# Nanobody substitutions at the interface with an RnfH family protein

The target is an RnfH family protein from Pseudomonas.

Target sequence: MAEHLAIEVALALPERQWLLSLELEEGATVAQAVLASGLLDQLTPEQREGYRVGIFGKQVAKPEERTLLEGERVEIYRPLLADPKESRKRRAEKARAKAGL

Starting nanobody, numbered sequentially along its chain: EVQLVESGGGLVQAGGSLRLFCAASGFTFSDLVMAWLRQAPGKRREWVAYISGSGYPLYADSVRDRFTISRDNAKNTVSLQMNSLKPEDTAIYFCAAYDRDPGGNPYRQTVKIHWGQGTQVTVSS

Predicted starting complex, target first:
């Protein structure tokens, strides 16, 4: 008998969103949920370098270490900037890029 | 129907290496997250590694730096290179596929998991 967690993974882009239901083994981490969802493939290669994750609006600093609880929703946030490195330097959005939120 | 067939298991001495393969058929392989899990005698099945459709991997702490997951989307295969094997790596290793688009609403889906039958890895001391 499999012991598992029922969780959700969400990704919202400006014109579209996804909400997936997913069952993972007990003890699964936020990073596992993100990868198992397959939603990173909806991001461009540049966005995959700078995305962030949260649970109920609070950013998770170490997705590979944060274990999940039954019913939690993992939220994938794309980077705030289209070209994070260049845009941060050129547009003086240092505080936003520094926050990485 | 989705089918996953593992191969490459066997008996190996501690410190040795082994490479597992999983051949997939019956779906669009590049859209799937692929994984290896393992089950030791008397224990729960545990995850070992995931790899996204685009090739981004994640590893369990116990195998980090010793195992490498990779995929070949042209051949519909995923592999697991296992180095520096320890007796505690002894288990049945399963290939799994995470299939998020079996139809229905594209924005609210349930991920389905497809399993292989497993291949035995035994590491002697």
């Amino acid at each position: 008998m499999a012991e598992h967690l029922a969780i959700e993974v969400a990704l919202a882009l400006p014109e579209r969103q996804w909400l997936l239901s997913l069952e993972l083994e007990e003890g699964a981490t936020v990073a596992q949920a993100v990868l198992a969802s397959g939603l990173l493939d909806q991001l461009t290669p540049e966005q995959r370098e700078g995305y962030r994750v949260g649970i109920f609006g609070k950013q998770v600093a170490k997705p590979e270490e944060r274990t999940l609880l039954e019913g939690e929703r993992v939220e994938i946030y794309r980077p705030l900037l289209a070209d994070p490195k260049e845009s941060r330097k050129r547009r003086a959005e240092k505080a936003r890029a520094k926050a990485g939120l | 129907e989705v089918q996953l067939v593992e191969s490459g298991g066997g008996l190996v001495q501690a410190g040795g290496s082994l490479r597992l393969f999983c051949a997939a058929s019956g779906f669009t392989f590049s859209d799937l997250v692929m994984a290896w899990l393992r089950q030791a005698p008397g224990k729960r099945r545990e995850w070992v590694a995931y790899i996204s459709g685009s090739g981004y991997p994640l590893y369990a702490d116990s195998v980090r730096d010793r195992f490498t997951i990779s995929r070949d989307n042209a051949k519909n295969t995923v592999s697991l290179q296992m180095n520096s094997l320890k007796p505690e790596d002894t288990a049945i290793y399963f290939c799994a596929a995470y299939d998020r688009d079996p139809g229905g609403n594209p924005y609210r889906q349930t991920v389905k998991i497809h399993w292989g039958q497993g291949t035995q890895v035994t590491v002697s001391s």

All structures and changes in binding described here are computed predictions, not measurements.

## Round 1: S52T and L58Y

S52T and L58Y, both in the binder's CDR2, improve predicted binding over the starting design. S52 only grazes the target, whereas T52 rests against target D41 and hydrogen-bonds to it. Y58 keeps the leucine's contact with target L35 but trades target A31, Q32 and E64 for L40. A hydroxyl paired with a carboxylate and a ring laid against leucines are both plausible gains. Both substitutions are carried forward.

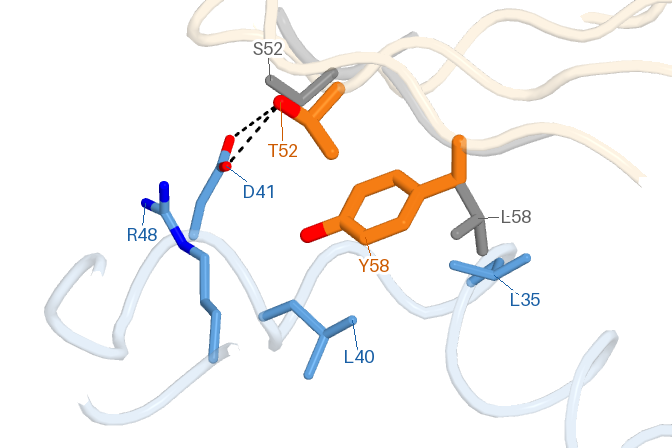
S52T and L58Y, with the old binder laid onto the new pose, showing old side chains in gray, new ones in orange and target L35, L40, D41 and R48 in blue. Each close-up shows one of several predicted models, with close polar atoms joined by dashes; some don't hold up in repeat predictions, and the text doesn't count them.

## Round 2: Y58L and Y98L

Y58L in CDR2 with Y98L in CDR3 greatly reduces predicted binding relative to the best design so far. L58 touches target L35 but not L40, and L98 still meets target A36. The pose shifts, and the binder loses contacts that include the salt bridge from its R45 to target E25. Either ring may help hold the orientation, and both tyrosines stay.

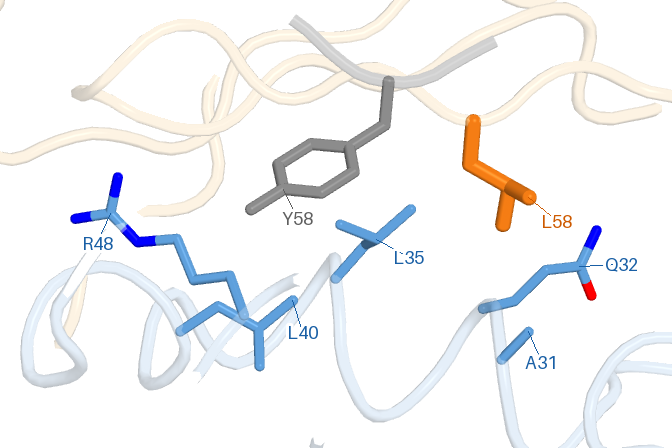
Y58L beside target A31, Q32, L35 and L40.

## Round 3: Y50N and S54Y

With Y50N and S54Y in CDR2, predicted binding is sharply reduced. Y50 spans L35 and A36 on a target helix, while the shorter asparagine reaches only L35. Y54 leans on target D41 without the side-chain and backbone hydrogen bonds that S54 makes. Lost helix coverage and lost polar pairing could each contribute, and neither substitution is kept.

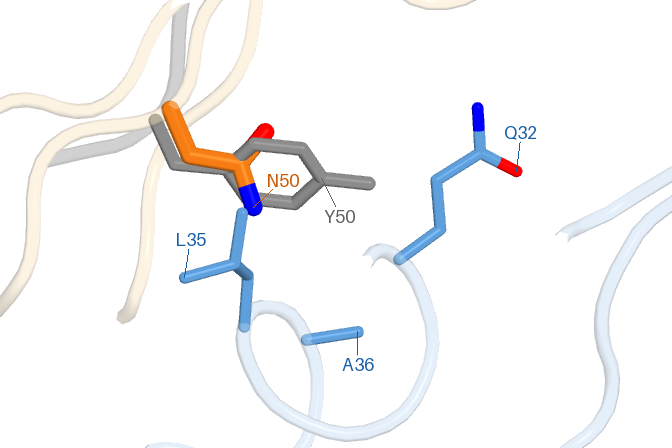
Y50N facing target Q32, L35 and A36.

## Round 4: T110N and V111T

The CDR3 pair T110N and V111T reduces predicted binding and is dropped. N110 turns a marginal contact with target S21 into a hydrogen bond. T111 preserves the backbone pairing with target S21 and the contact with L22, but loses L20. Threonine puts a hydroxyl where valine has a methyl, which probably suits these target leucines less well.

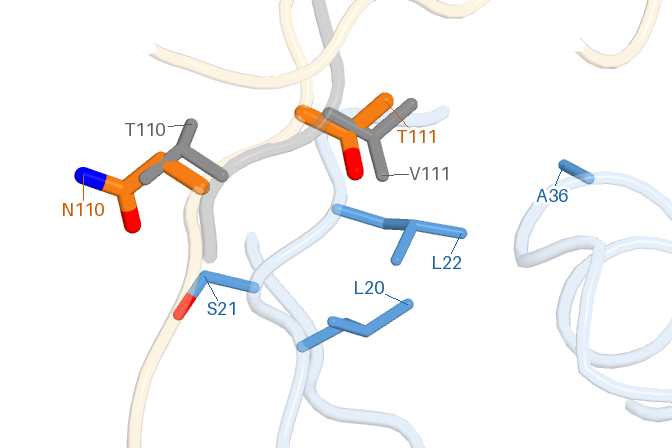
T110N and V111T with target L20, S21, L22 and A36.

## Round 5: Y56I and I113T

Y56I in CDR2 and I113T in CDR3 together improve predicted binding. I56 lies against target R48, as the tyrosine does. I113 only skims target E23 and L24, whereas T113 hydrogen-bonds to the E23 backbone. Binder V33 and W115 also gain contacts with target A36 and E25, respectively. The new hydrogen bond may help, although its effect is not isolated. Both substitutions join the best design so far.

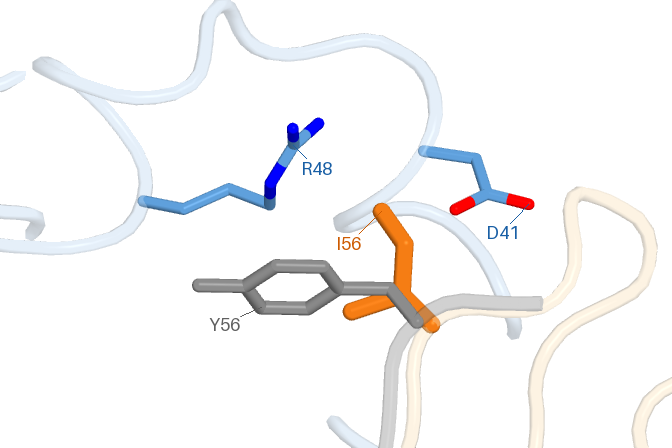
Y56I near target D41 and R48.

## Round 6: Y50K and Y98I

After Y50K and Y98I, predicted binding is greatly reduced, and the pair is discarded. Binder Y50 covers target L35 and A36, and binder Y98 also meets A36. The variant cannot be placed reliably on the target, so its contacts are unknown. A charged lysine would be expected to fit this nonpolar patch poorly.

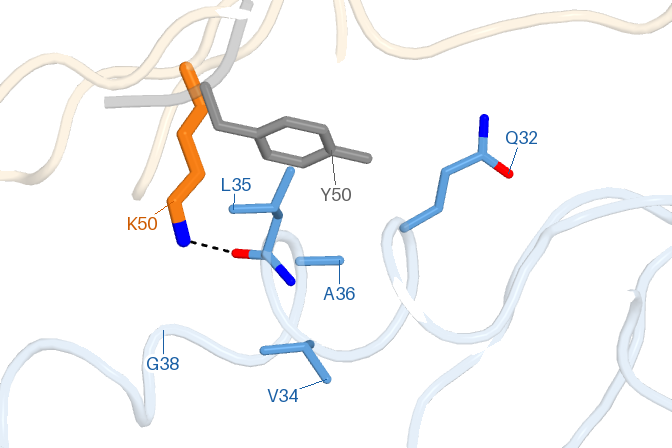
Y50K with target Q32, L35, A36 and G38.

## Round 7: Y98L and T110N

Combining Y98L with T110N strongly reduces predicted binding. L98 maintains contact with target A36, and N110, like the threonine, hardly reaches target S21. Binder T113 loses its hydrogen bond to target E23, while binder G53 gains one to target D41. These small changes do not explain so large a drop, although Y98L is shared with round 2 and is the likelier cause. Neither substitution is retained.

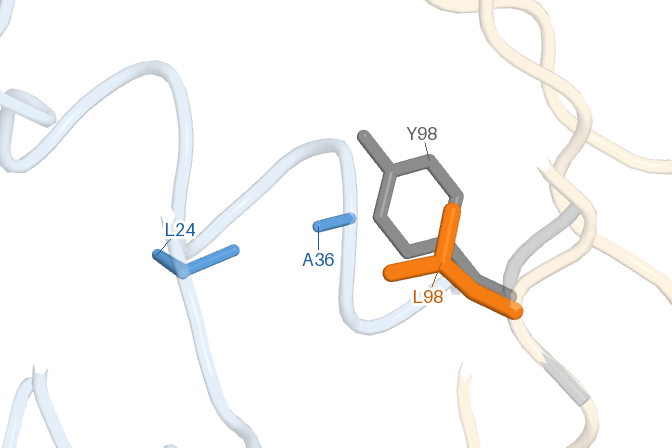
Y98L next to target L24 and A36.

## Round 8: Y58M and Q109F

Y58M and Q109F leave predicted binding much reduced and are set aside. M58 holds on to target L35 and exchanges L40 for A31. In CDR3, F109 keeps the backbone pairing with target L19 and S21 and the contact with L20, and adds target W18. The bond from binder T113 to target E23 disappears. Extra aromatic contact evidently does not ensure a gain.

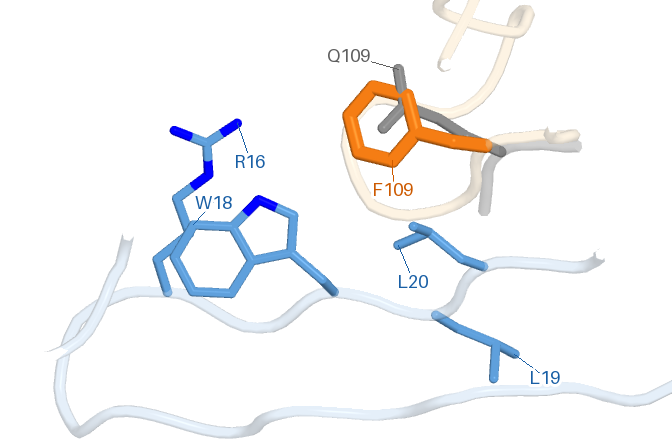
Q109F alongside target W18, L19 and L20.

## Round 9: Y50N and R108Y

Y50N paired with R108Y brings a large reduction in predicted binding. N50 scarcely reaches target L35 and A36, and binder V33 also loses A36. Y108 keeps the contact with target L19, adds S21 and removes a positive charge near target R73. Any relief of repulsion seems outweighed by uncovering the helix, consistent with round 3. The pair is not kept.

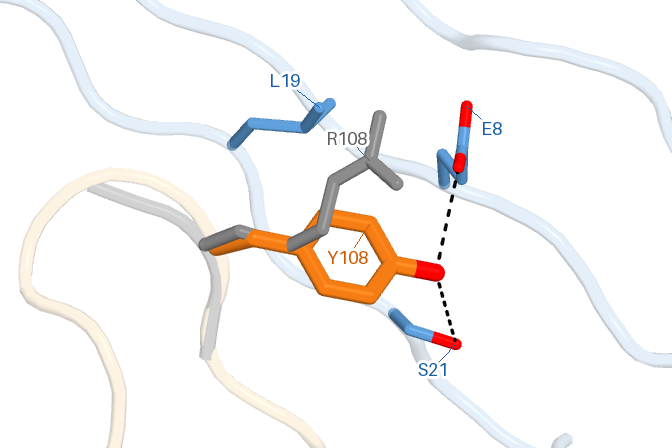
R108Y near target E8, L19 and S21.

## Round 10: T52N and T110L

With T52N and T110L, predicted binding is reduced, so the best design so far stands. N52 reproduces the threonine's hydrogen bond and contact with target D41, and L110 meets target S21 more fully. However, binder S54 loses its backbone bond to target D41, binder I56 leaves target R48, and the salt bridge from binder R45 to target E25 breaks. The cost may lie in these indirect losses.

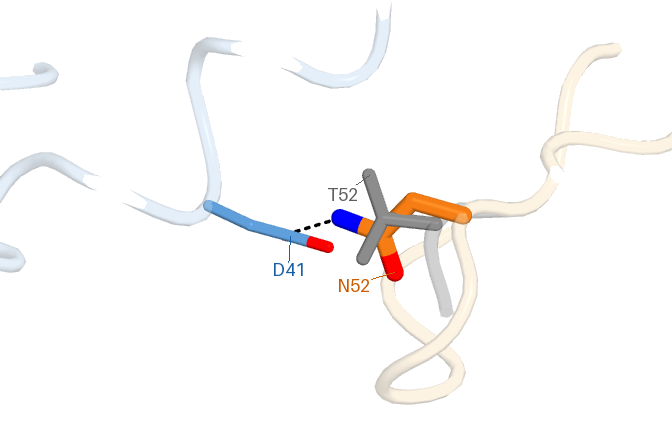
T52N beside target D41.

## Round 11: P57I and Y58L

The adjacent CDR2 substitutions P57I and Y58L improve predicted binding, and both are carried forward. Neither proline nor isoleucine at 57 contacts the target consistently. L58 keeps target L35 and trades L40 for A31 and E64. Binder W47 and Y50 gain hydrogen bonds to target Q32, though some packing is lost elsewhere. Replacing the proline may let the backbone settle differently. Since Y58L is tolerated here, Y98L becomes the likelier source of the loss in round 2.

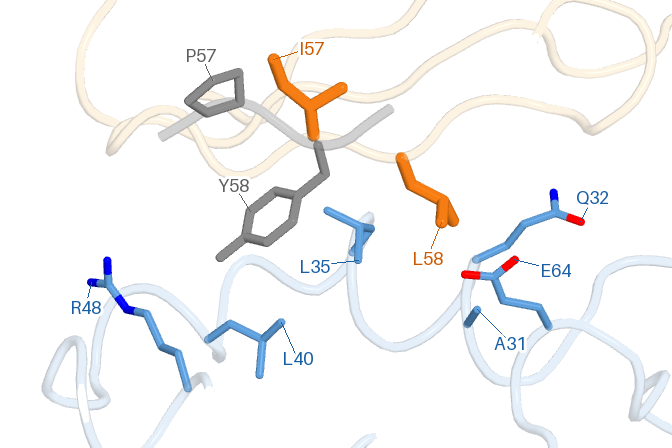
P57I and Y58L with target A31, Q32, L35, L40 and E64.

## Round 12: Y50L and T110Q

Y50L and T110Q reduce predicted binding and are not adopted. L50 still covers target L35 and A36, but gives up the tyrosine's contact and hydrogen bond with target Q32. Q110 makes firmer contact with target S21, while binder T52, G53 and S54 lose hydrogen bonds to target D41. Nonpolar bulk alone appears to be an incomplete replacement for Y50.

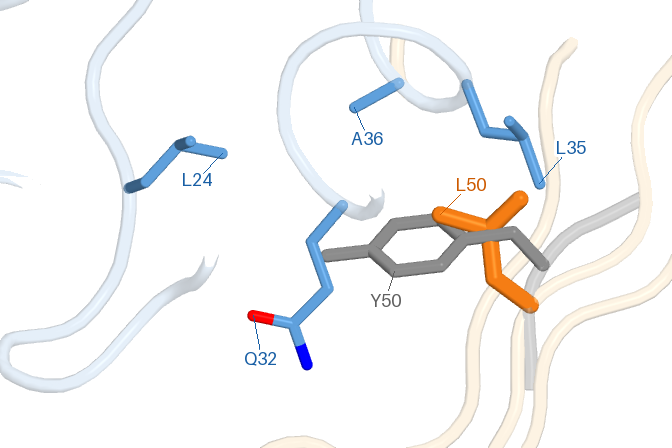
Y50L facing target Q32, L35 and A36.

## Round 13: Y98R and Q109M

When Y98R accompanies Q109M, predicted binding is reduced. R98 stays against target A36 and adds a salt bridge to target E25 and a hydrogen bond to the target E23 backbone. M109 preserves the glutamine's strand contacts. Binder Y50 loses its bond to target Q32, and binder L58 leaves target E64. These losses, or the cost of stripping water from arginine, may outweigh the gains. Both substitutions are dropped.

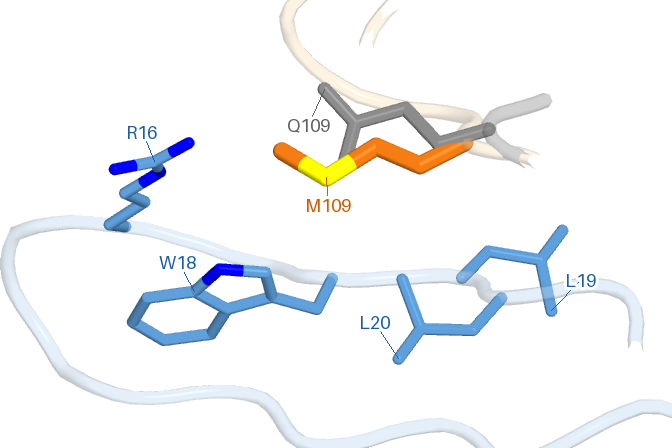
Q109M alongside target W18, L19 and L20.

## Round 14: V33I and V111H

V33I in CDR1 with V111H in CDR3 severely reduces predicted binding. In the best design so far, V33 touches target A36 and V111 sits against target L20 and L22. No dependable pose emerges for the variant, so the cause is uncertain. Larger side chains may crowd these sites, and histidine is a polar partner for leucines. Both valines remain.

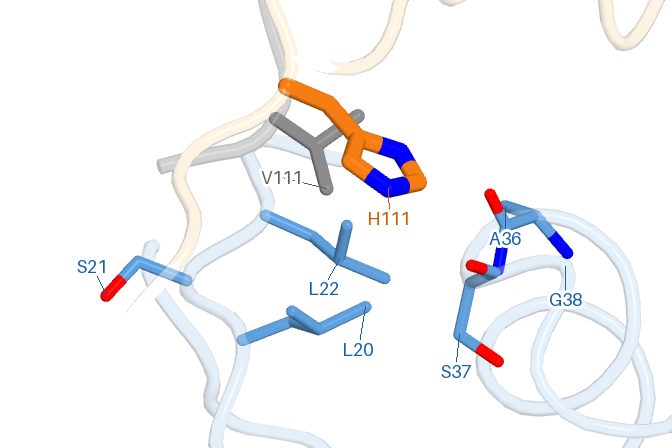
V111H with target L20, S21, L22 and A36.

## Round 15: I56N and R100I

I56N and R100I give reduced predicted binding and are not retained. N56 keeps target R48 and hydrogen-bonds to target D41, but lacks the isoleucine's current contacts with target L35 and L40. I100 only brushes target L20, which the longer arginine lies against. Lost nonpolar contact may be responsible, despite an added salt bridge from binder R64 to target E64.

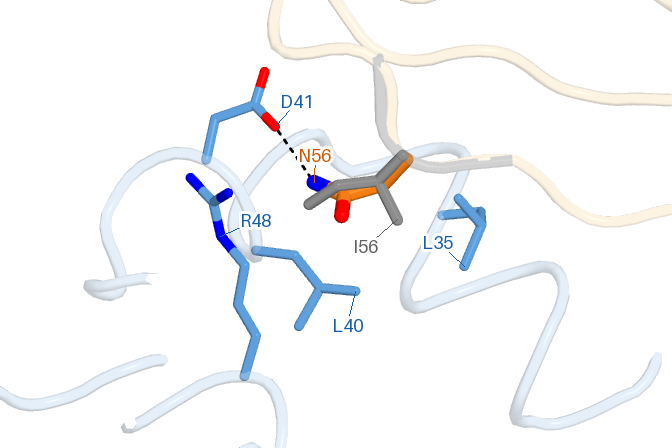
I56N among target L35, L40, D41 and R48.

## Round 16: V33K and R100M

Under V33K and R100M, predicted binding is greatly reduced. K33 contacts target G38 instead of A36, and M100 retains only a glancing contact with target L20. The binder moves, making new framework contacts but breaking the hydrogen bonds from its W47 and Y50 to target Q32. A long, charged lysine plausibly cannot occupy the valine's site. The pair is discarded.

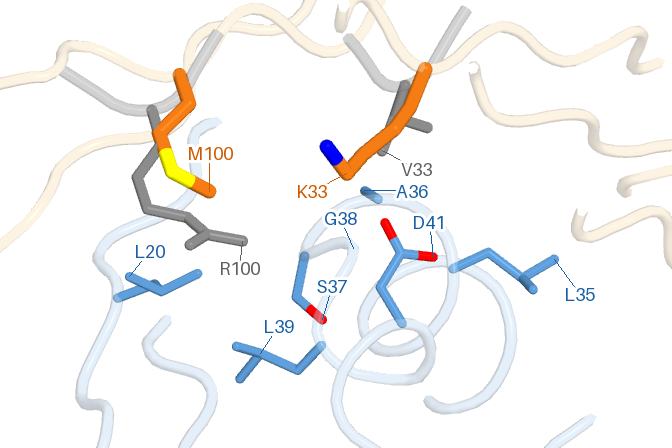
V33K and R100M with target L20, A36, S37 and G38.

## Round 17: S54W and R100F

Introducing S54W and R100F sharply reduces predicted binding. W54 keeps the backbone bond to target D41 but replaces the serine's side-chain hydrogen bond with simple contact. F100 touches target G38 and L39 as well as L20. Together with round 3, this suggests that target D41 favors a small hydroxyl over a ring at binder position 54, though neither round isolates it. Neither substitution is kept.

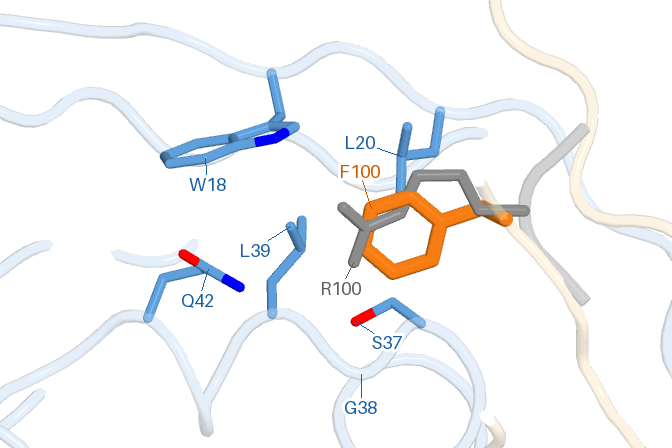
R100F near target L20, G38 and L39.

## Round 18: L58V and R100L

L58V with R100L produces a large reduction in predicted binding, and the pair is dropped. The shorter V58 touches target L35 but no longer A31 or E64, and binder W47 loses its hydrogen bond to target Q32. L100 preserves the contact with target L20. The contacts point to insufficient reach at 58, but losing the arginine may also matter.

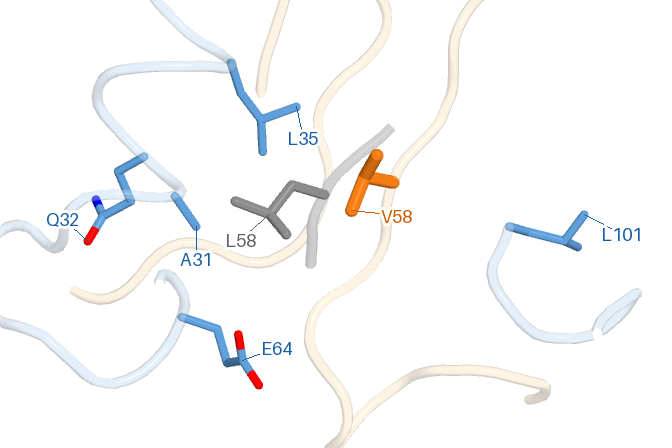
L58V beside target A31, Q32, L35 and E64.

## Round 19: T52H and T110K

With T52H and T110K, predicted binding is strongly reduced. H52 still hydrogen-bonds to target D41, and K110 is as marginal at target S21 as the threonine. The pose changes, however: binder G53 and S54 lose their backbone bonds to target D41, and binder V33 leaves target A36. The bulkier histidine may displace the loop. Neither substitution is carried forward.

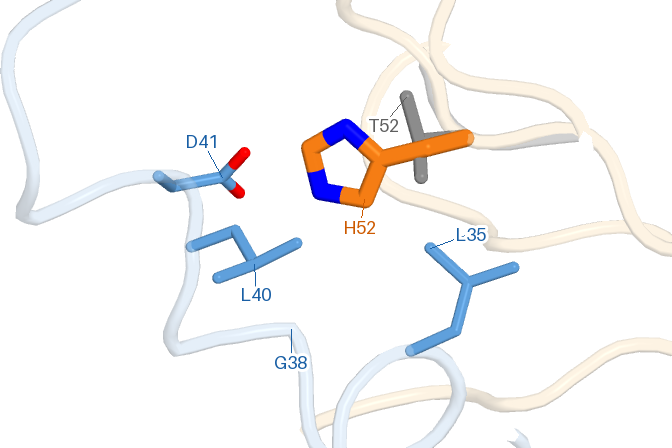
T52H, with the old binder laid onto the new pose, near target L35, G38, L40 and D41.

## The best design and what the predictions favor

The best design overall comes from round 11 and differs from the start by S52T, Y56I, P57I and I113T, with position 58 back at leucine. Its predicted binding is greatly improved over the start, and its interface is modelled with confidence.

Final sequence: EVQLVESGGGLVQAGGSLRLFCAASGFTFSDLVMAWLRQAPGKRREWVAYITGSGIILYADSVRDRFTISRDNAKNTVSLQMNSLKPEDTAIYFCAAYDRDPGGNPYRQTVKTHWGQGTQVTVSS

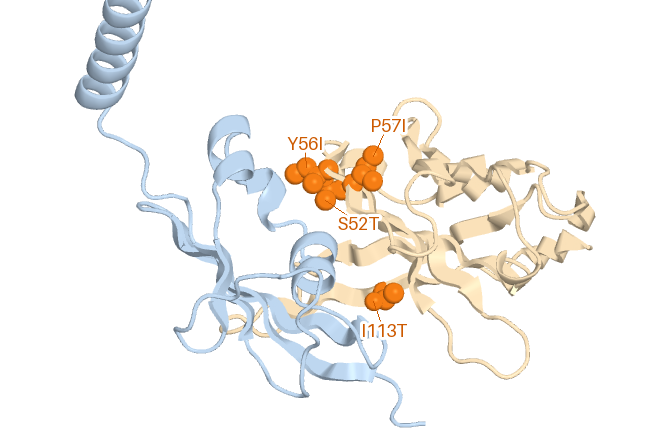
The whole final complex, with the target in pale blue, the binder in pale orange and side chains that differ from the start as orange spheres.

Because substitutions come in pairs, preferences at single positions are inferences. Over target Q32, L35 and A36, the predictions favor aromatic side chains: binder W47 and Y50 combine packing with hydrogen bonds to Q32, while Y98 and a compact V33 meet A36. Binder I56 and L58 extend the nonpolar cover around target L35. Tyrosine at 58 also appears in an improved design, whereas valine and methionine do not.

At target D41, the predictions favor small residues, with binder T52, G53 and S54 supplying hydroxyl and backbone hydrogen bonds. Along the target strand from L19 to L22, they favor backbone pairing through binder Q109 and V111, a small nonpolar side chain at 111, and binder R100 lying against target L20.

The changes to avoid, on these predictions, are replacing binder Y50, Y98 or R100, enlarging positions 33, 52 or 54, and making 56 or 111 polar. No pair that alters T110 improves predicted binding. Preserving the helix, aspartate and strand contacts together appears to matter more than adding a local contact.